Student: The target is ATP synthase subunit delta from the Bacteroidota/Chlorobiota group, possibly just one domain of it: MLSSKASRRYATALLKIAVENKSVDTVIADIGVMKATFDGSKELILILGNPIVRKEKKLSVLTELFRSRVGKTTWKLIELMAEKDRLALLPGMASDYIRQHNLYAGILEVQITSAFDLDDDQRKNLLAMLAKTTGKKIQAAFMTNPDLRGGVVVRIEDTVIDGSVKHKLEQLQQTMYRTAV

The starting minibinder is: MDLIEELEELIEKLQKKIKESDDDDEKILLRFLIQAYLYKVDLEEGGDEDEEPIKEFIKYVREYLKNQ

Modelled complex:
């Protein structure tokens, strides 16, 4: 799903509202529910992107999925996007919102892949090292890939970072690779 | 006053009205609020935006708020 200028605009507007209304935590939770659902359903994404499907049908599907799980502002934005025939942008808007929210909140999302499952102490130590190195709040997804020949790979999900943070992460990856976390 | 400043004024008025409103009025005001922010984003980030729909929107919402 490619980000577009239009989907980014909707995300920016929603974040500005959330900040002004002091509802940032609520709205990111709403978007998180939506993002998880989009990630788990290629069929839903295809329906939203299909121009032959009527907007009333798309909105009916979204009502069943989300109306009781998201707040008033998030739902009103979805309704506005439906009125403009722009529900195809909704998955991209969710992704764009999370990226903008993480920048706003000082959050760095990472994927941590290791050859073997890390125990709780290893996970905590790695998160503490990442937080110290980046100066960011770390949200990590831990994955196992036996095809790794050892060590740990840290992949950044957020594409908006400065070069000094990137450099520090590269140094940390080299250290972690040698020490096995 | 430029359009961004007019939108900012409108946003302030809408936010105040939303705090005072019941559920039915709130839905209408939220729609206006979201549209105002979308236009503001368009103007702040955009190139050659057509300003006439924005002016008509501001005029319409101002009239709506006067009649509340």
């Amino acid at each position: 799903m490619l980000s577009s200028k239009a989907s980014r605009r909707y995300a920016t507007a929603l974040l500005k509202i959330a900040v002004e209304n002091k509802s940032v935590d609520t709205v990111i939770a709403d978007i998180g529910v939506m993002k998880a659902t989009f990630d788990g359903s290629k069929e839903l994404i295809l329906i939203l992107g299909n121009p032959i499907v009527r907007k009333e049908k798309k909105l009916s599907v979204l009502t069943e999925l989300f109306r009781s799980r998201v707040g008033k502002t998030t739902w009103k934005l979805i309704e506005l996007m439906a009125e403009k025939d722009r529900l195809a942008l909704l998955p991209g808007m969710a992704s764009d919102y999370i990226r903008q929210h993480n920048l706003y909140a000082g959050i760095l999302e990472v994927q941590i892949t290791s050859a073997f499952d890390l125990d709780d102490d290893q996970r905590k130590n790695l998160l503490a090292m990442l937080a110290k190195t980046t100066g960011k709040k770390i949200q990590a997804a831990f994955m196992t890939n036996p095809d790794l020949r050892g060590g740990v790979v840290v992949r950044i999900e957020d594409t908006v970072i400065d070069g000094s943070v990137k450099h520090k992460l590269e140094q940390l990856q080299q250290t972690m690779y040698r020490t096995a976390v | 006053m430029d359009l961004i400043e007019e939108l900012e004024e409108l946003i302030e008025k809408l936010q105040k009205k939303i705090k005072e409103s019941d559920d039915d009025d709130e839905k209408i005001l939220l729609r206006f609020l979201i549209q105002a922010y979308l236009y503001k984003v368009d103007l702040e980030e955009g190139g050659d935006e057509d300003e006439e729909p924005i002016k008509e929107f501001i005029k319409y919402v101002r009239e709506y708020l006067k009649n509340q």

All structures here, and all verdicts on whether binding rises, falls or holds, are computed rather than measured.

What does Glu44Ile do to the binder?

Tutor: Predicted affinity decreases sharply. Glu44, on the binder's second helix, forms a salt bridge with the target's Lys16. Isoleucine has no charge to offer that lysine, which may explain the loss, though the variant has no reliable placement on the target to inspect.

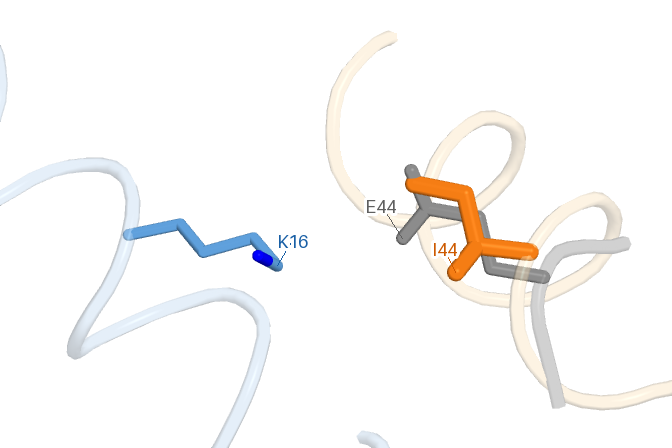
Glu44Ile beside the target's Lys16, with the old side chain in gray, the new one in orange and the target in blue. These views use one predicted model apiece and draw its polar contacts as dashes; the discussion ignores those that don't recur across predictions.

Student: And Glu26Lys, near the start of that helix?

Tutor: It scores far below the starting design. Glu26 rests against the target's Lys72 and pairs with its charge. The variant's position is uncertain, but a lysine here would presumably turn attraction into repulsion.

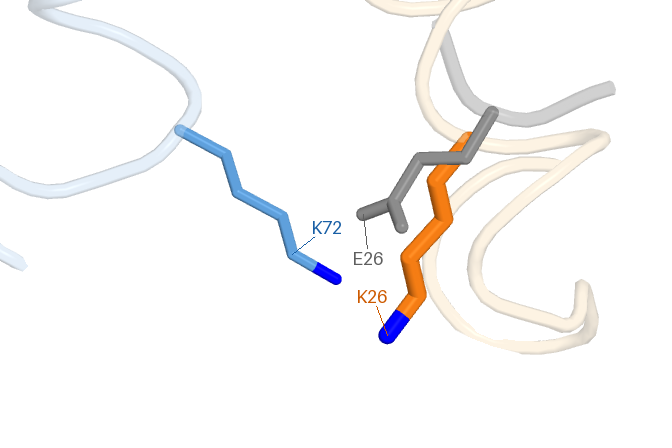
Glu26Lys with the target's Lys72.

Student: What about Tyr37His?

Tutor: This is predicted to strengthen binding. Tyr37, midway along the second helix, lies against the target's Lys16 and Ile17. Histidine keeps both contacts, adds Ala13 and hydrogen-bonds to Glu20, while the binder's Gln15 also gains a hydrogen bond to Glu20. The smaller ring, with its polar nitrogens, seems to suit a spot where a nonpolar surface meets an acid. His37 goes into the working design.

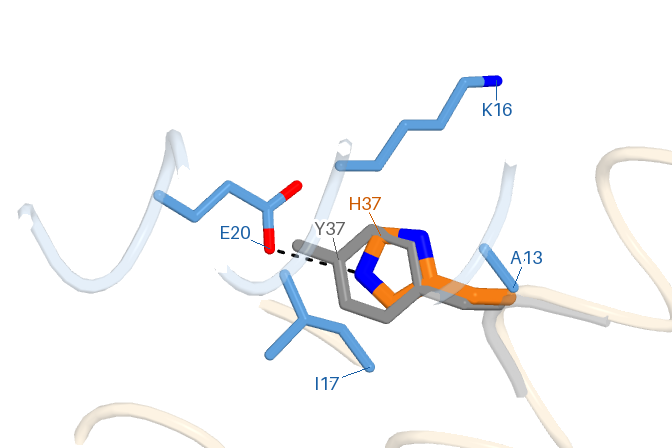
Tyr37His with the target's Ala13, Lys16, Ile17 and Glu20.

Student: How do Gln15Leu, Asp42Ser and Gly47Asp fare together?

Tutor: Predicted affinity is about the same, so none is kept. On the first helix, Leu15 touches the target's Glu20 but cannot hydrogen-bond to it as glutamine does. Ser42 gives up a salt bridge to the target's Arg9. Meanwhile Asp47, in the loop after the second helix, pairs with the target's Lys5 and Arg9, and the binder's Glu45 also engages Arg9. Gains and losses may cancel.

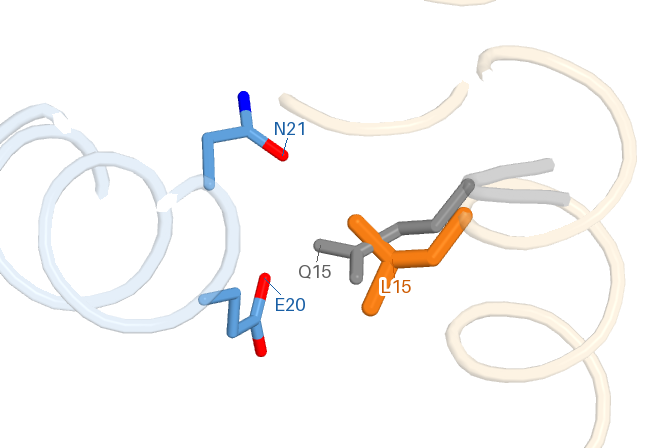
Gln15Leu with the target's Glu20 and Asn21.

Student: What happens with Gln15Tyr, Leu33Val and Val41Asp?

Tutor: They are predicted to weaken binding greatly, and no dependable arrangement emerges. In the working design, Gln15 hydrogen-bonds to the target's Glu20, Leu33 covers Ile17, and Val41 sits against Arg9 and Thr12. Aspartate might seem a good partner for arginine, but burying its charge where valine sits could be costly. The other changes could equally be responsible.

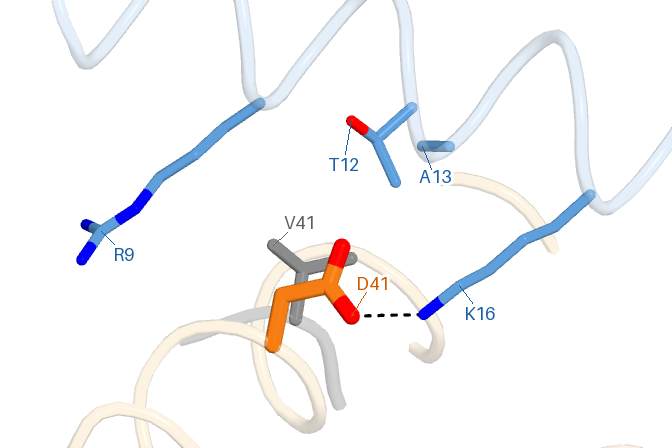
Val41Asp with the target's Arg9, Thr12, Ala13 and Lys16.

Student: And Glu26Tyr on its own?

Tutor: Predicted affinity decreases steeply. Tyrosine still lies against the target's Lys72, but the salt bridge is gone. That suggests contact alone is insufficient here, and the negative charge matters.

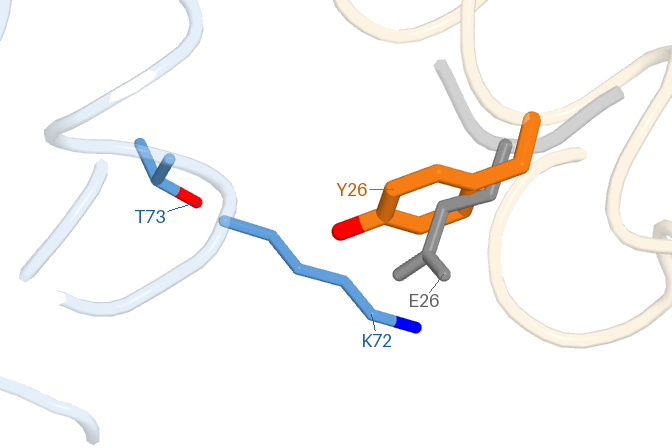
Glu26Tyr with the target's Lys72 and Thr73.

Student: What comes of Leu33Phe, Ile34Val and Leu38Gln?

Tutor: The variant scores far below the working design, and it docks differently. The original residues form a nonpolar stripe on the second helix: Leu33 meets the target's Ile17, Ile34 meets Ile17, Lys76, Leu77 and Leu80, and Leu38 meets Tyr10 and Ala13. Now Phe33 lies by the target's Ile45, Leu46 and Gly49, Val34 by Met1 and Pro91, and Gln38 by Leu89, hydrogen-bonding to the backbone of Leu2. Altering the stripe's shape and polarity together probably spoils its fit to the original site.

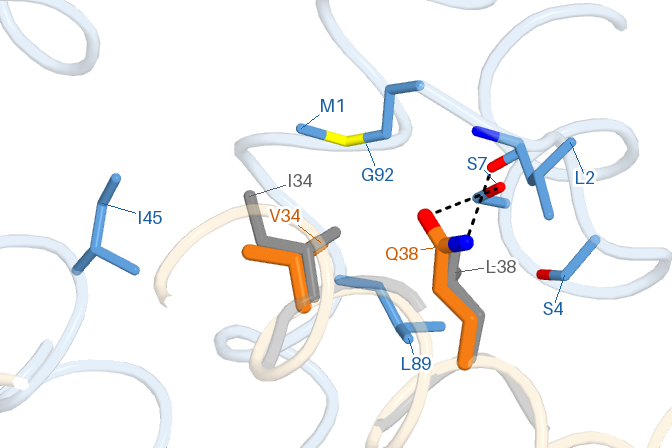
Ile34Val and Leu38Gln, with the old binder laid onto the new pose, near target residues including Met1, Leu2 and Leu89.

Student: How about Glu9Gln, Lys27Gly and Gly47Asp?

Tutor: Predicted affinity increases, and all three enter the working design. The binder's Lys27 sits near the target's Arg67, an unfavorable pairing that glycine removes, leaving only a faint touch on Lys76. Asp47 adds a salt bridge to the target's Lys5. Position 9, on the first helix, has no lasting target contact before or after. Better charge matching is a plausible reason, even though the binder's Arg31 now comes near the target's Lys84. No single change can be credited, and Gly47Asp brings no net gain in its earlier combination.

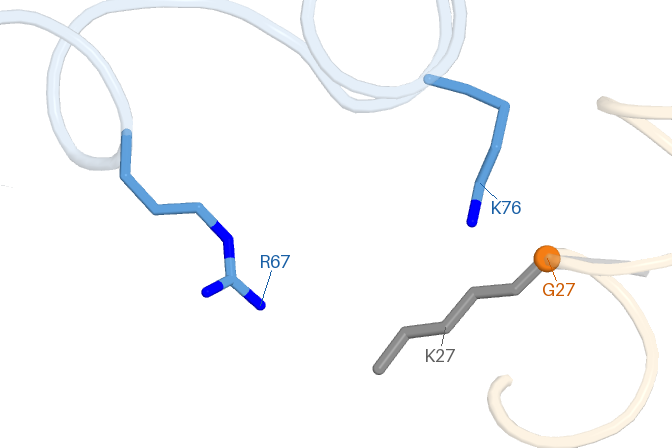
Lys27Gly with the target's Arg67 and Lys76.

Student: What do Arg31Glu, Ile34Lys and Glu44Ser do?

Tutor: Together they score far below the working design, without settling into a trustworthy pose. Arg31 normally lies along the target's Lys76 and Leu80 and pairs with Glu83, which glutamate could repel. Lys34 would push a charge among the target's Ile17, Leu77 and Leu80, and Ser44 cannot keep the salt bridge to Lys16. Any of these could contribute.

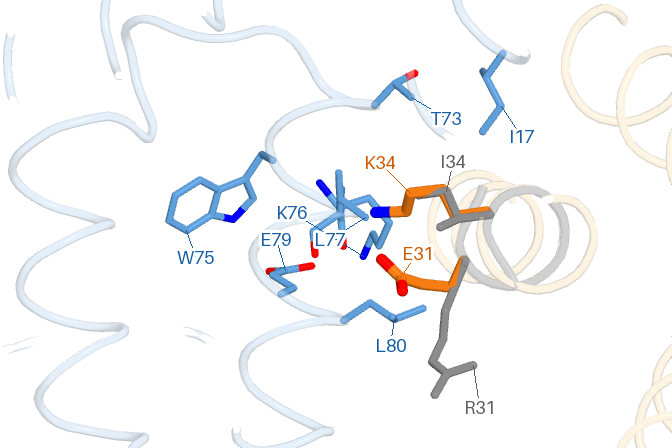
Ile34Lys and Arg31Glu, with the variant laid onto the earlier design's pose, near target residues including Ile17, Lys76, Leu77 and Leu80.

Student: And Leu33Glu, Leu38Phe and Asp47Asn?

Tutor: This set is predicted to weaken binding substantially. The bound arrangement is unclear, so only the old contacts guide us. Glu33 would put a charge against the target's Ile17, Phe38 might crowd the space leucine fills by Arg9, Tyr10 and Ala13, and Asn47 lacks the charge that pairs with Lys5.

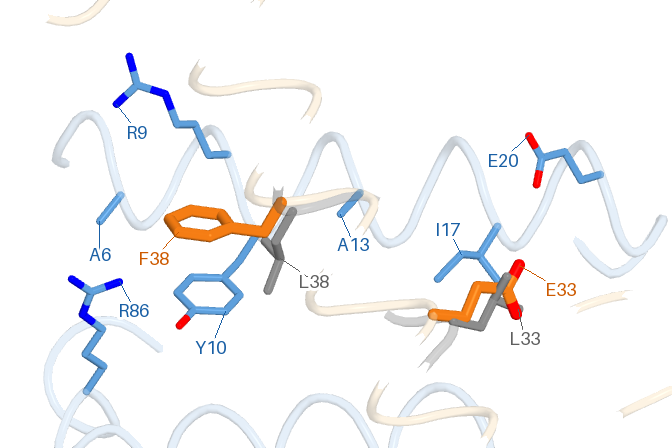
Leu38Phe and Leu33Glu among target residues including Arg9, Tyr10, Ala13 and Ile17.

Student: What about Glu26Trp, Gly27Thr and Asp47Gln?

Tutor: There is a large decrease in predicted affinity, and the binder cannot be placed with confidence. The variant removes the acids that pair with the target's Lys72 and Lys5, at opposite ends of the interface, and adds bulk where Gly27 grazes Lys76. Losing Glu26 could be enough, given the single changes there, but these effects are not separated.

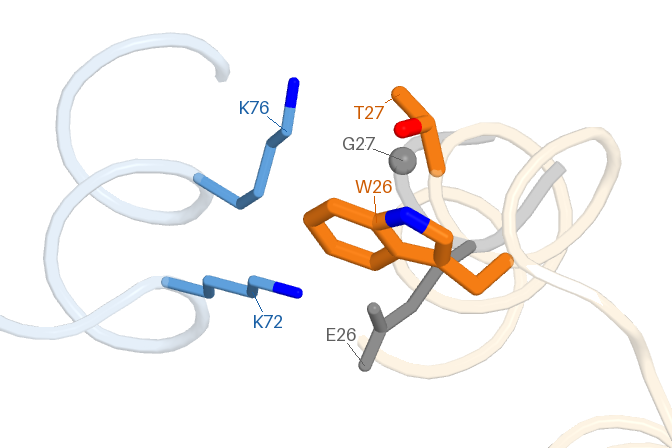
Glu26Trp and Gly27Thr with the target's Lys72 and Lys76.

Student: How does the combination of Gln15Val, Glu26Gln and Leu33Val score?

Tutor: Far below the working design. Val15 only brushes the target's Glu20 and Asn21, where glutamine makes hydrogen bonds. Gln26 holds Lys72 by a hydrogen bond instead of a salt bridge, and Val33 still meets Ile17. Elsewhere, the binder's Val41 gains contact with Lys16, while Arg31 moves away from Lys76 and Lys84. The result fits a need for charge at position 26, although the valines may share the blame.

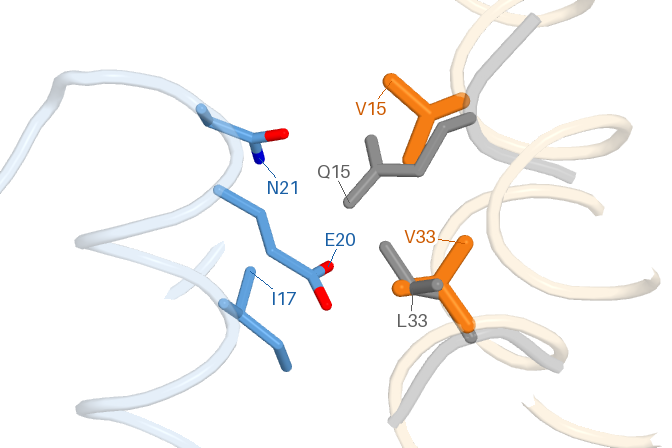
Gln15Val and Leu33Val with the target's Glu20, Asn21 and Ile17.

Student: What does Val41Ile do?

Tutor: It is predicted to strengthen binding, and it joins the working design. Valine, toward the end of the second helix, contacts the target's Arg9 and Thr12. Isoleucine keeps those and also reaches Ala13 and Lys16. The binder's Asp42 lies less snugly against Arg9 but retains its salt bridge. The extra carbon probably fills the space against this target helix more completely.

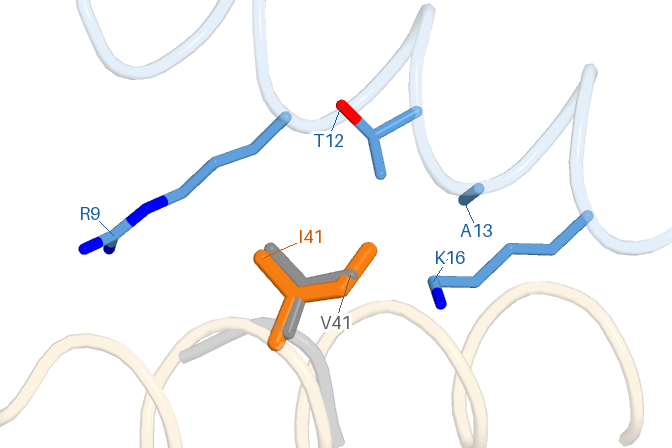
Val41Ile with the target's Arg9, Thr12, Ala13 and Lys16.

Student: And Leu30Tyr?

Tutor: Predicted affinity decreases. Leu30, on the second helix, rests against the target's Lys72 and Lys76, whose long stems offer nonpolar surface. Tyrosine contacts Thr73 and Lys76 instead. The binder's Arg31 loses its contact with Lys76, while Leu38 gains one with Arg9. The larger ring may fit between the lysines less well.

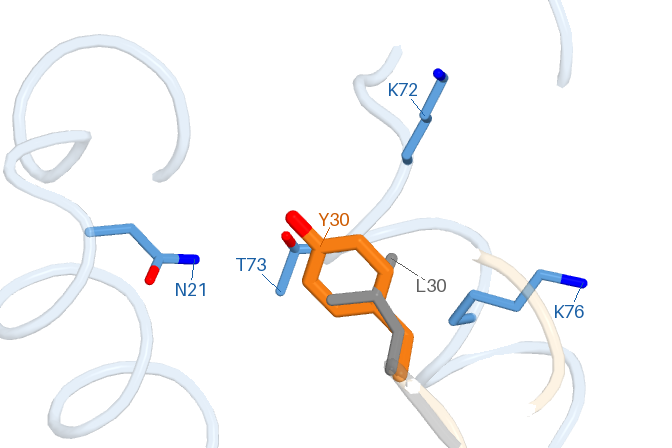
Leu30Tyr with the target's Asn21, Lys72, Thr73 and Lys76.

Student: What follows from Arg31Thr, Phe32Tyr and Asp42Ser?

Tutor: The variant scores about level with the working design and is not adopted. Thr31 loses the salt bridge to the target's Glu83 and scarcely reaches Lys76 and Leu80. Ser42 loses the bridge to Arg9, though the binder's Leu38 gains contact there. Position 32 has no persistent contact either way. The contacts do not really explain why so little changes, but those two bridges appear dispensable in this setting.

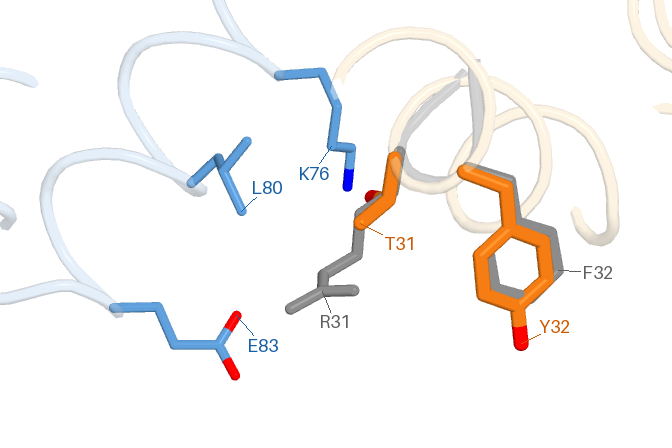
Arg31Thr and Phe32Tyr with the target's Lys76, Leu80 and Glu83.

Student: How about Gln35Leu?

Tutor: Predicted binding is essentially unchanged, so Gln35 stays. From the second helix, glutamine just skims the target's Leu80 and Lys84, whereas leucine makes firm contact with Leu80. Extra nonpolar contact at this edge of the site seems to add little.

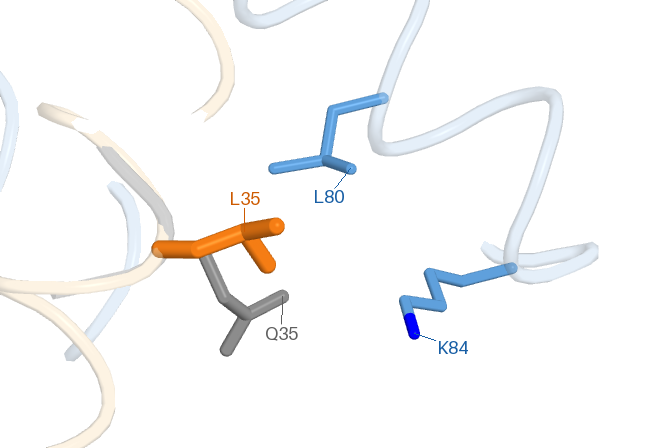
Gln35Leu with the target's Leu80 and Lys84.

Student: And Ile41Leu?

Tutor: It scores much the same, and Ile41 remains. Leucine keeps the target's Arg9, Thr12 and Ala13 but loses Lys16, while the binder's Leu38 picks up Arg9. Nonpolar size therefore seems to matter more here than exact branching or touching Lys16.

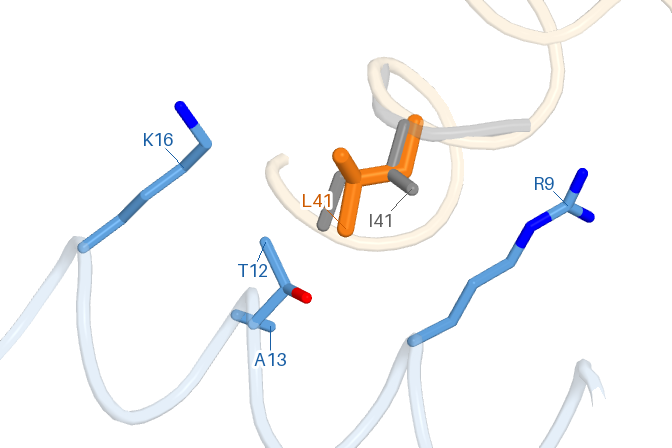
Ile41Leu with the target's Arg9, Thr12, Ala13 and Lys16.

Student: What does Ile34Val do alone?

Tutor: It is predicted to weaken binding. Isoleucine spans the target's Ile17, Lys76, Leu77 and Leu80. Valine, one carbon shorter, keeps Ile17 and Leu80 but no longer reaches Lys76 or Leu77, probably leaving the middle of the interface underfilled. Ile34 stays.

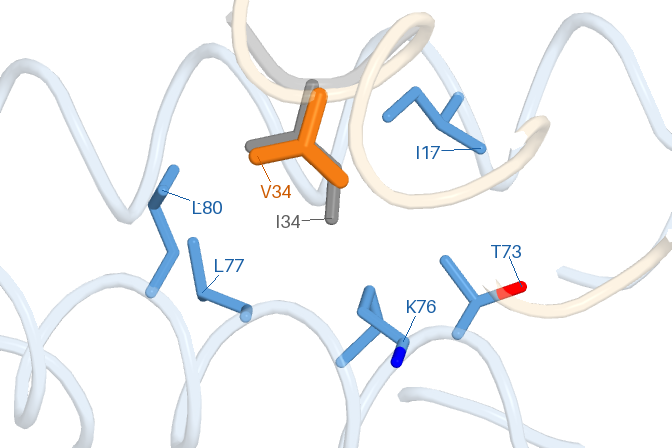
Ile34Val with the target's Ile17, Thr73, Lys76, Leu77 and Leu80.

Student: Which design is best overall?

Tutor: The one carrying Glu9Gln, Lys27Gly, Tyr37His, Val41Ile and Gly47Asp. It scores far above the start and has a confidently predicted interface. Its sequence is: MDLIEELEQLIEKLQKKIKESDDDDEGILLRFLIQAHLYKIDLEEGDDEDEEPIKEFIKYVREYLKNQ

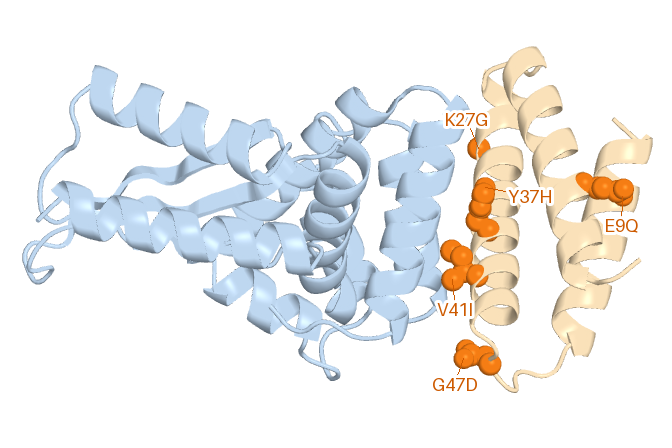
The final complex, with the target in pale blue, the binder in pale orange and side chains that differ from the start as orange spheres.

Student: So what does this target want from a binder?

Tutor: The predictions favor a helix with a well-fitted nonpolar face and acids at both ends. At the center, the binder's Ile34 reaches the target's Ile17, Leu77 and Leu80. Around it, Leu30 rests on Lys72 and Lys76, Leu33 on Ile17, and Leu38 on Tyr10 and Ala13, although positions 33 and 38 are only varied in combinations. Position 41 favors isoleucine or leucine, against Arg9, Thr12 and Ala13. At position 37, histidine is preferred to tyrosine and hydrogen-bonds to the target's Glu20, as does the binder's Gln15.

The site is rich in positive charge. The clearest need is for the binder's Glu26 opposite Lys72, where Asp23 also pairs. Glu44 is worth keeping too, although its bridge to Lys16 is not evident in the final model. At that end, the binder's Asp42, Glu45 and Asp47 meet the target's cluster of Lys5, Arg8 and Arg9. There seems to be more freedom at binder positions 31, 32, 35 and 42.

The predictions argue against removing the acids at 26 or 44, shrinking Ile34, or putting tyrosine at 30. Less directly, they also discourage placing charges in the nonpolar face, or a lysine near the target's Arg67.